# Tuning a minibinder against a Brassicaceae protease inhibitor

The starting design is a 91-residue helical minibinder that lies across a helix, strands and loops of its target, a protease inhibitor from Brassicaceae (possibly one domain of it).

Target: MSSECAGKNSWPELLGTNGDYAASVIERENSRVDAMVILDGTPVTGDFRCDRVRVRVNRNRIVVQVPTTG

Starting binder: SEEEEEKEALLEALVRAFERLIEAVKNSPDGIDSPEAKRALKRVQRLRKAKDEFYKKNDPEKYEARRKYWEDYSDEEMEAADRSYLEDLAQ

Computed backbone of the complex, before any changes:
């Protein structure tokens, strides 16, 4: 889904990194975004937001999906 | 605002602390067991807690949403997951 979100909206370089590190990098790089670490597979709302990034991690807190705004 | 400045300062400190930790682990033959890496890990943990306290005070809904996802992890279990990641990184 194309995004009209201004600024950086995807962080492929954070795949495989620690989720708390990734969330902090994301919020530092885009101050308009709130990044939240969630366990992969957790049900989430289907709405779209430009001010939100869900950082999906495994149980060892490793990012398993490229973080993107949505 | 004072709230935004505090958030930005915490984020910067936490990112730098992670980078120092990763560097210390990679640069030491002892990896996470080196004194430098152990000190860096403690700093990361303090800053992670400070960030959590910031959200608890200033954005309780975000704080509670985070607790929902991680309520099963104690501080010790979070540290163990961090150490496992860093040990794999050092190899």
């Amino acid at each position: 889904m194309s995004s009209e979100c201004a600024g950086k909206n995807s962080w492929p370089e954070l795949l495989g990194t620690n989720g708390d590190y990734a969330a902090s990098v994301i919020e530092r790089e885009n101050s308009r975004v709130d990044a939240m670490v969630i366990l992969d597979g957790t049900p989430v709302t289907g709405d779209f937001r430009c001010d939100r990034v869900r950082v999906r991690v495994n149980r060892n807190r490793i990012v398993v999906q490229v973080p993107t705004t949505g | 605002s004072e709230e935004e400045e505090e958030k930005e300062a915490l984020l910067e400190a936490l990112v730098r602390a992670f980078e120092r930790l990763i560097e210390a682990v990679k640069n030491s033959p002892d990896g996470i067991d080196s004194p430098e890496a152990k000190r860096a890990l403690k700093r990361v943990q303090r800053l992670r807690k400070a960030k959590d306290e910031f959200y608890k005070k200033n954005d309780p809904e975000k704080y509670e949403a985070r607790r929902k996802y991680w309520e099963d992890y104690s501080d010790e279990e979070m540290e163990a997951a961090d150490r496992s990641y860093l040990e794999d990184l050092a190899q």

Binder helices 1 and 2 face the target's helix, from D20 to R28. Helix 3 crosses the target strand running from D34 to L39, and helix 4 reaches the target's loop residues N18, R61 and I62.

All structures and outcomes here are computed predictions, not measurements. Each round mutates the binder and compares it with the reference, the best design so far. Mutations carry forward only when they produce a new reference.

## Round 1

L11->N with M78->L scores level with the reference. The binder's N11 still rests against target S24 and E27 and adds a hydrogen bond to E27, while L78 takes over methionine's contact with target R61. Both preserve the old contacts, which may be why little changes.

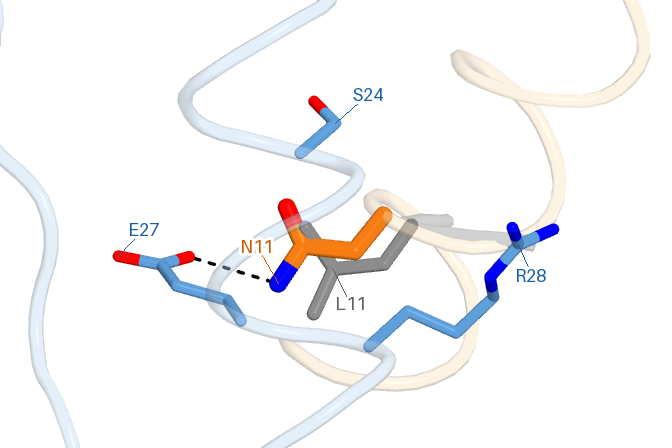
L11->N beside target S24, E27 and R28, with the old side chain gray, the new one orange and the target's residues blue. Here and below, any dashes link polar atoms that lie close in one sampled model; the discussion ignores those that don't recur across predictions.

## Round 2

K62->T and Y73->F together leave the score about where it was. In helix 3, lysine's salt bridges to target E27 and D34 give way to a threonine hydrogen bond with D34. In a binder loop, F73 settles against target R59 and R61, where tyrosine only grazed R59. Losses and gains may cancel.

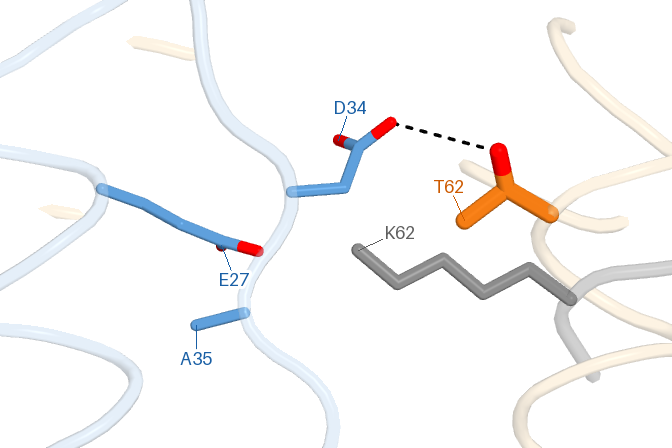
K62->T with target E27, D34 and A35.

## Round 3

Y85->R scores below the reference. The tyrosine in helix 4 covers target T17, N18 and I62, but arginine keeps only I62, and binder A81 loses target R61. A flat ring probably fills this surface better than a flexible, charged chain.

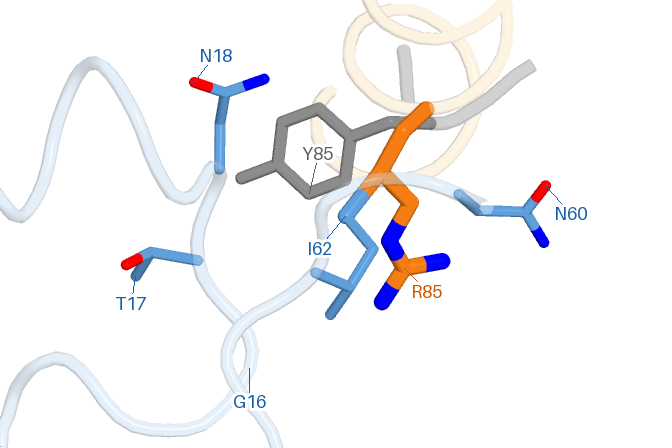
Y85->R near target T17, N18 and I62.

## Round 4

D82->Q comes in below the reference. Locally it looks helpful, replacing a negative charge near target D20 with a hydrogen bond to it. However, binder F18, K51 and W70 lose contacts with target N18, S24 and V57 respectively, so a wider shift may outweigh the new bond.

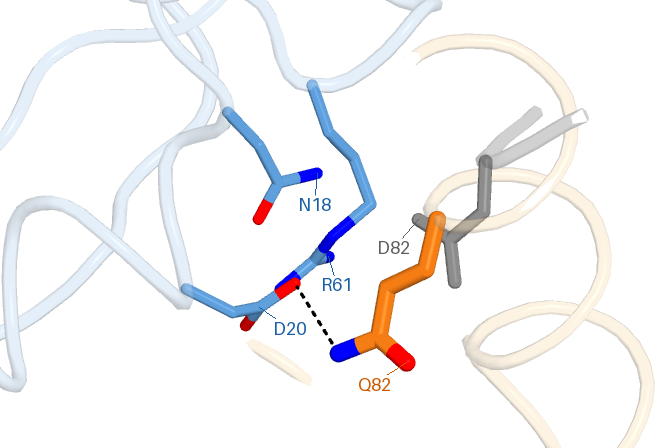
D82->Q with target N18, D20 and R61.

## Round 5

With E12->Q and Y73->I, the score is essentially unchanged. Binder position 12 gives up its salt bridge and only brushes target R28, while position 73 trades a glancing contact with target R59 for one with R61. The salt bridge appears dispensable in this pairing.

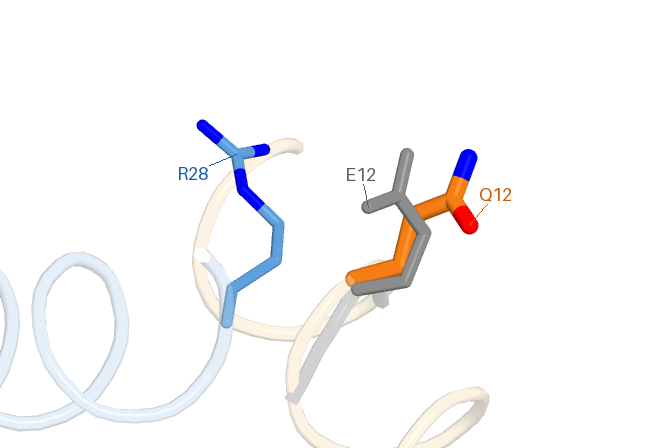
E12->Q beside target R28.

## Round 6

V15->I scores above the reference and replaces it. Valine in helix 1 already sits against target S24, V25 and R28. Isoleucine keeps those contacts and also reaches target Y21. Its extra carbon likely fills space along the target helix while retaining valine's branched, nonpolar shape.

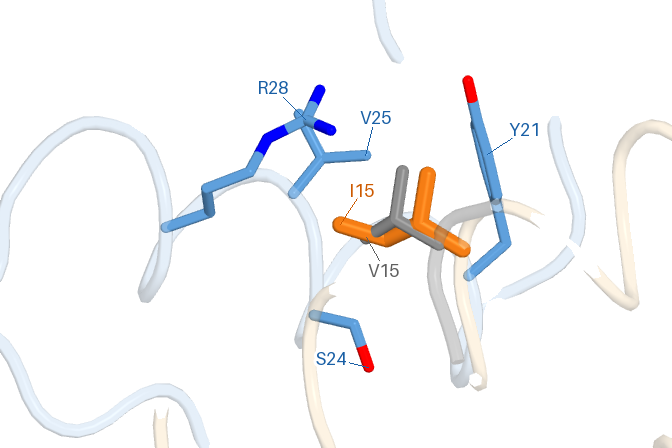
V15->I among target Y21, S24, V25 and R28.

## Round 7

The pair E12->K and D82->A scores below the reference. Lysine puts a positive charge beside target R28, where glutamate made a salt bridge, although binder E8 now pairs with that arginine. A82 loses a faint contact with target N18, and binder Y73 and M78 lose interactions with target R59 and R61. Charge repulsion is plausible, but neither mutation is tested alone.

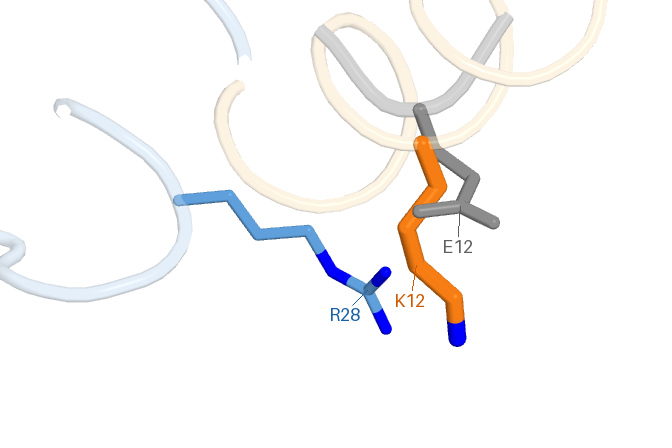
E12->K next to target R28.

## Round 8

E19->N plus Y69->V scores on a par with the reference. Binder position 19 only skims target Y21 either way. Valine abandons tyrosine's broad contact with target M36, I38, T42 and V44. New salt bridges, from binder K7 to target E27 and binder D82 to target R61, may compensate.

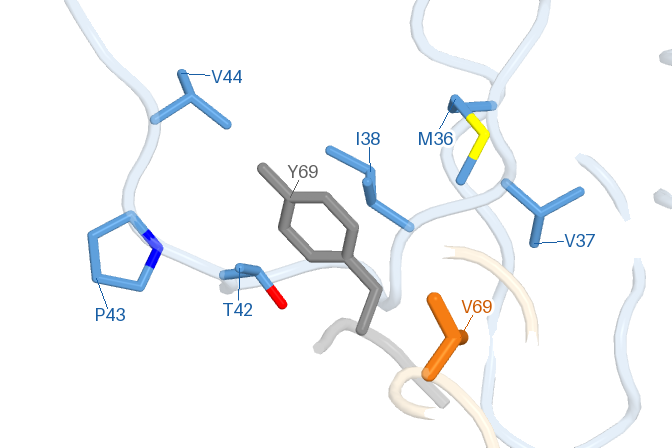
Y69->V facing target M36, I38, T42 and V44.

## Round 9

W70->F with Y85->I lands below the reference. Phenylalanine lacks the ring NH that tryptophan offers the backbone of target V37, and it also loses target I38. Isoleucine retains target N18 but lets go of T17 and I62. Both substitutions shrink the interface, so either could be responsible.

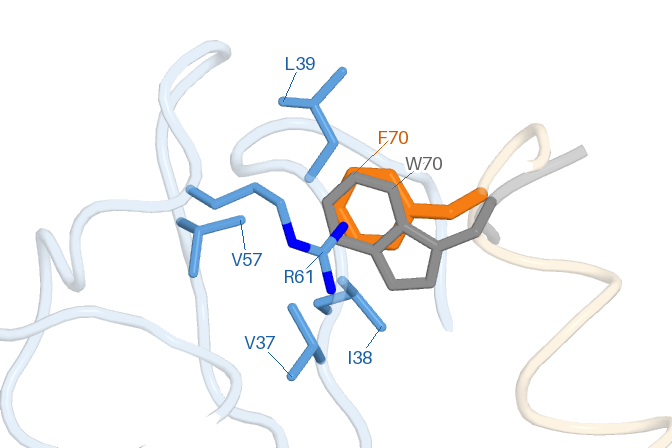
W70->F with target V37, I38, L39, V57 and R61.

## Round 10

M78->A scores above the reference and is carried forward. Alanine gives up methionine's contact with target R61, but interactions appear elsewhere. Binder Y69 hydrogen-bonds to target T42 and the L39 backbone, binder E77 pairs with target R59, and binder R48 no longer sits near the positive R61. Removing bulk from helix 4 may let the binder settle differently.

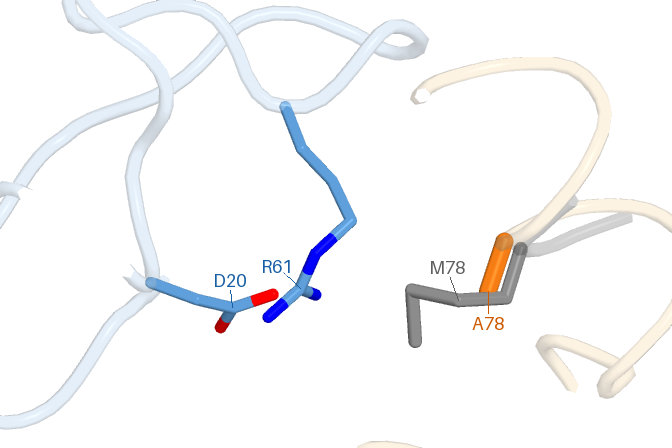
M78->A near target D20 and R61.

## Round 11

E3->L makes no real difference to the score. Neither side chain holds a contact with the target from this spot at the start of helix 1. Binder W70 loses its contact with target R61, at no evident cost.

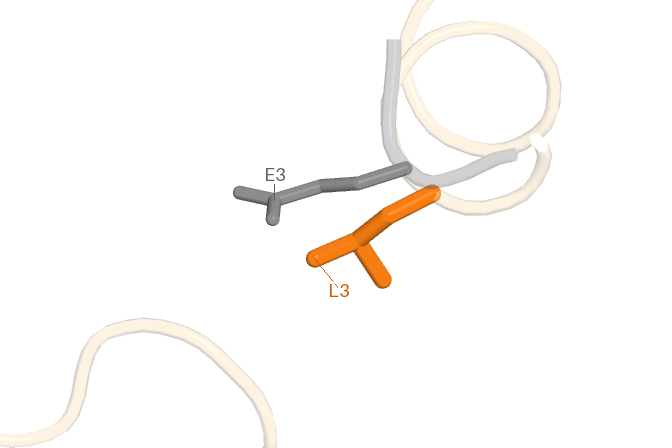
E3->L, with no target residue close enough to be drawn.

## Round 12

K51->D scores about the same as the reference. Lysine in helix 2 hydrogen-bonds to target S24 and pairs with E27. Aspartate does neither, and binder Y55 also loses its bond to E27. Binder K7 picks up a salt bridge with E27, perhaps covering the loss.

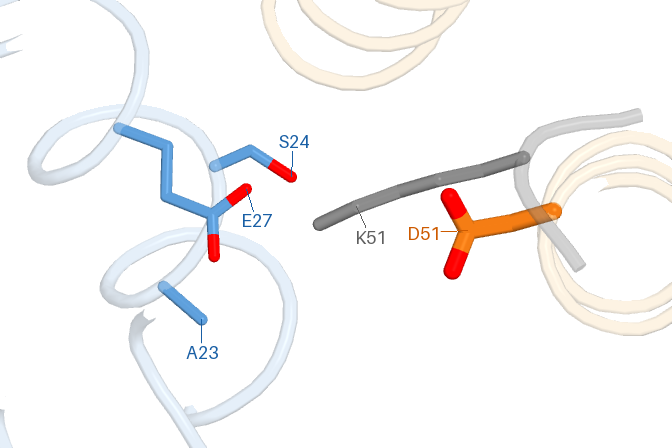
K51->D beside target A23, S24 and E27.

## Round 13

F18->L scores far below the reference. The binder's phenylalanine spans target N18, D20 and Y21, where a loop meets the helix, while leucine reaches only Y21. Both are hydrophobic, so the ring's size and flat shape are probably what matter.

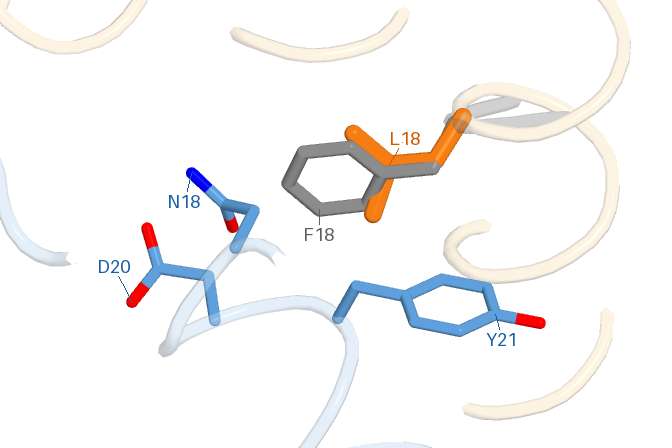
Binder F18->L against target N18, D20 and Y21.

## Round 14

Y73->L drops the score below the reference. By now the binder's tyrosine hydrogen-bonds to the backbone of target R59 and leans on R61, whereas leucine only grazes R61. Binder R66, Y69 and W70 each lose a hydrogen bond too. Y73 was replaceable in rounds 2 and 5, when it hardly met the target, so its value seems to depend on how the binder sits.

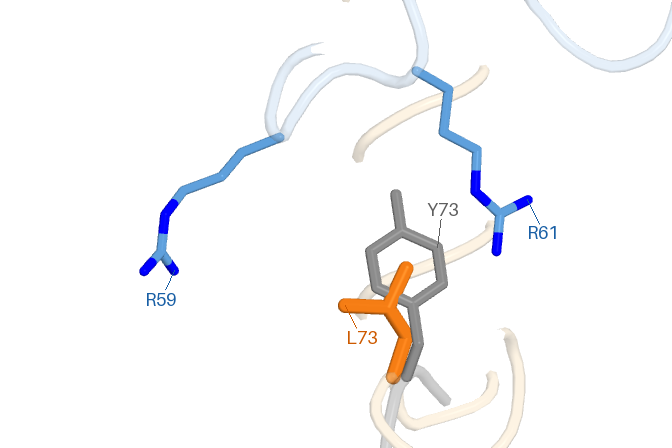
Y73->L with target R59 and R61.

## Round 15

D82->L roughly ties the reference. Both side chains make only slight contact with target N18, so the aspartate's charge seems unnecessary in this design.

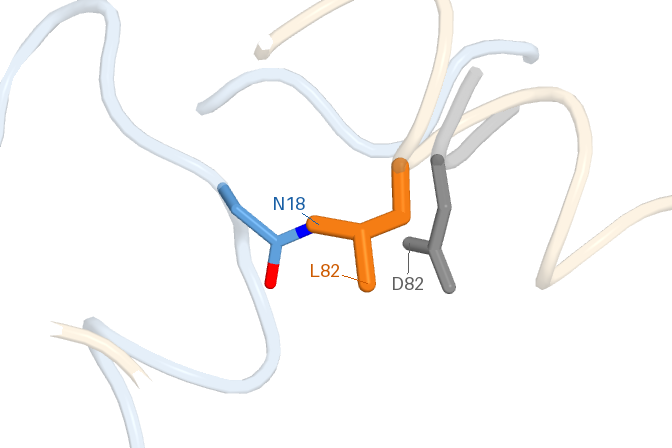
D82->L near target N18.

## Round 16

W70->R scores below the reference. Tryptophan bonds to the backbone of target V37 and lies against V37, I38, L39 and R61. Arginine merely brushes R61, and binder Y69 loses both its hydrogen bonds. This largely nonpolar patch, bordered by a positive charge, seems poorly suited to arginine.

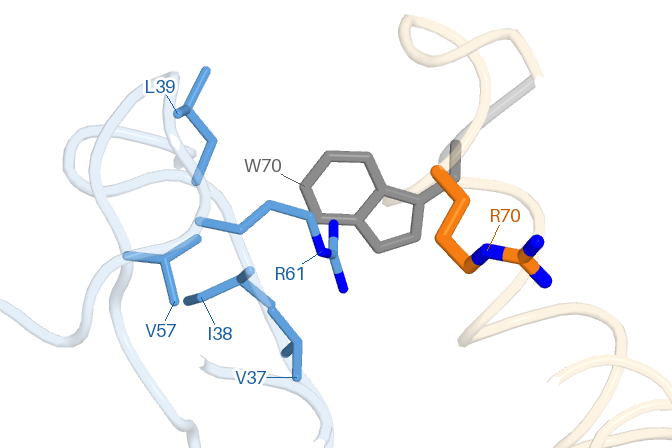
W70->R facing target V37, I38, L39 and R61.

## Round 17

E12->D together with R48->I scores above the reference and takes its place. The shorter aspartate keeps the salt bridge to target R28 and also nestles against it. In helix 2, isoleucine replaces a salt bridge to target D20 with close packing. A snugger fit could explain the gain, but the credit cannot be divided.

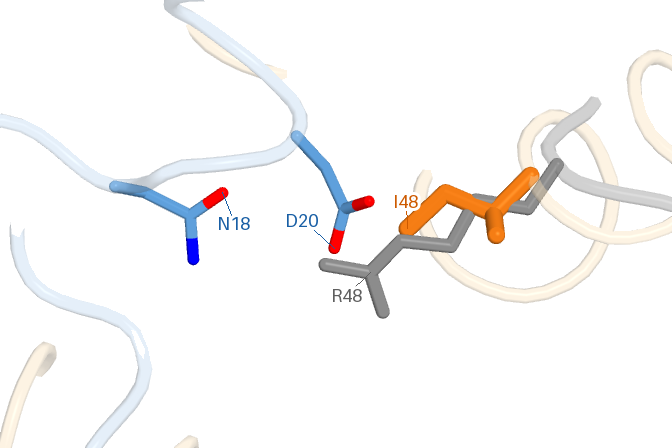
R48->I beside target N18 and D20.

## Round 18

K51->L falls below the reference. Leucine cannot make lysine's hydrogen bond to target S24 and hardly reaches it. Binder R66 loses its salt bridge to target D34, and binder Y69 loses target M36 and L39, though binder K62 and A65 gain contacts. Aspartate also lost the S24 bond in round 12 without penalty, so the wider rearrangement may matter more.

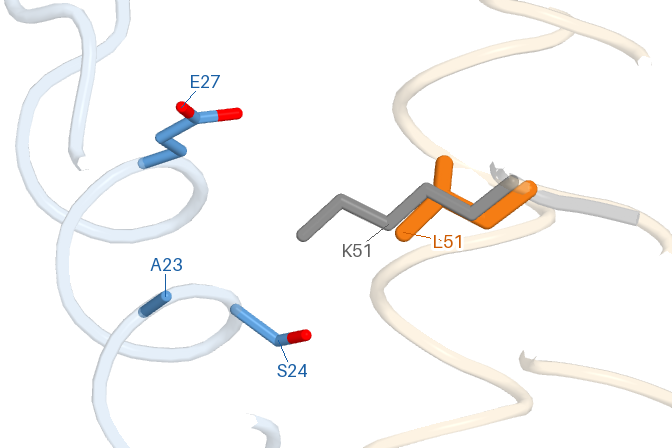
K51->L with target A23, S24 and E27.

## What this target wants

The best design is the one from round 17, carrying E12->D, V15->I, R48->I and M78->A. It scores far above the start, and its interface is predicted with confidence.

Final binder: SEEEEEKEALLDALIRAFERLIEAVKNSPDGIDSPEAKRALKRVQRLIKAKDEFYKKNDPEKYEARRKYWEDYSDEEAEAADRSYLEDLAQ

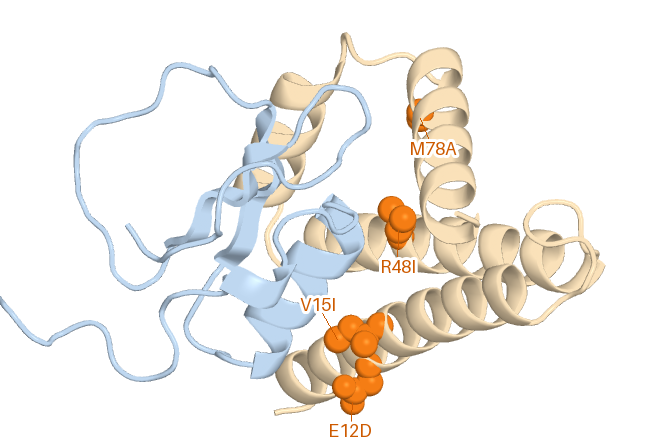
The final complex, with the target pale blue, the binder pale orange and side chains that differ from the start as orange spheres.

The predictions favor large aromatic side chains at four binder positions: F18 over target N18, D20 and Y21; W70 on the strand around target V37; Y73 at target R59 and R61; and Y85 against target N18 and I62. W70 and Y73 also hydrogen-bond to the target backbone. Binder Y69 makes many contacts too, but a paired mutation replaced it without cost.

Along the target helix, the predictions favor isoleucine at binder position 15 and, as a pair, aspartate at 12 and isoleucine at 48. At binder position 78, small alanine does better than methionine. Individual salt bridges often appear negotiable.

The changes to avoid are leucine at binder position 18 above all, arginine at 70 or 85, and leucine at 73 once that loop engages the target. Leucine at 51 and glutamine at 82 also score lower, and a positive charge facing target R28 is suspect.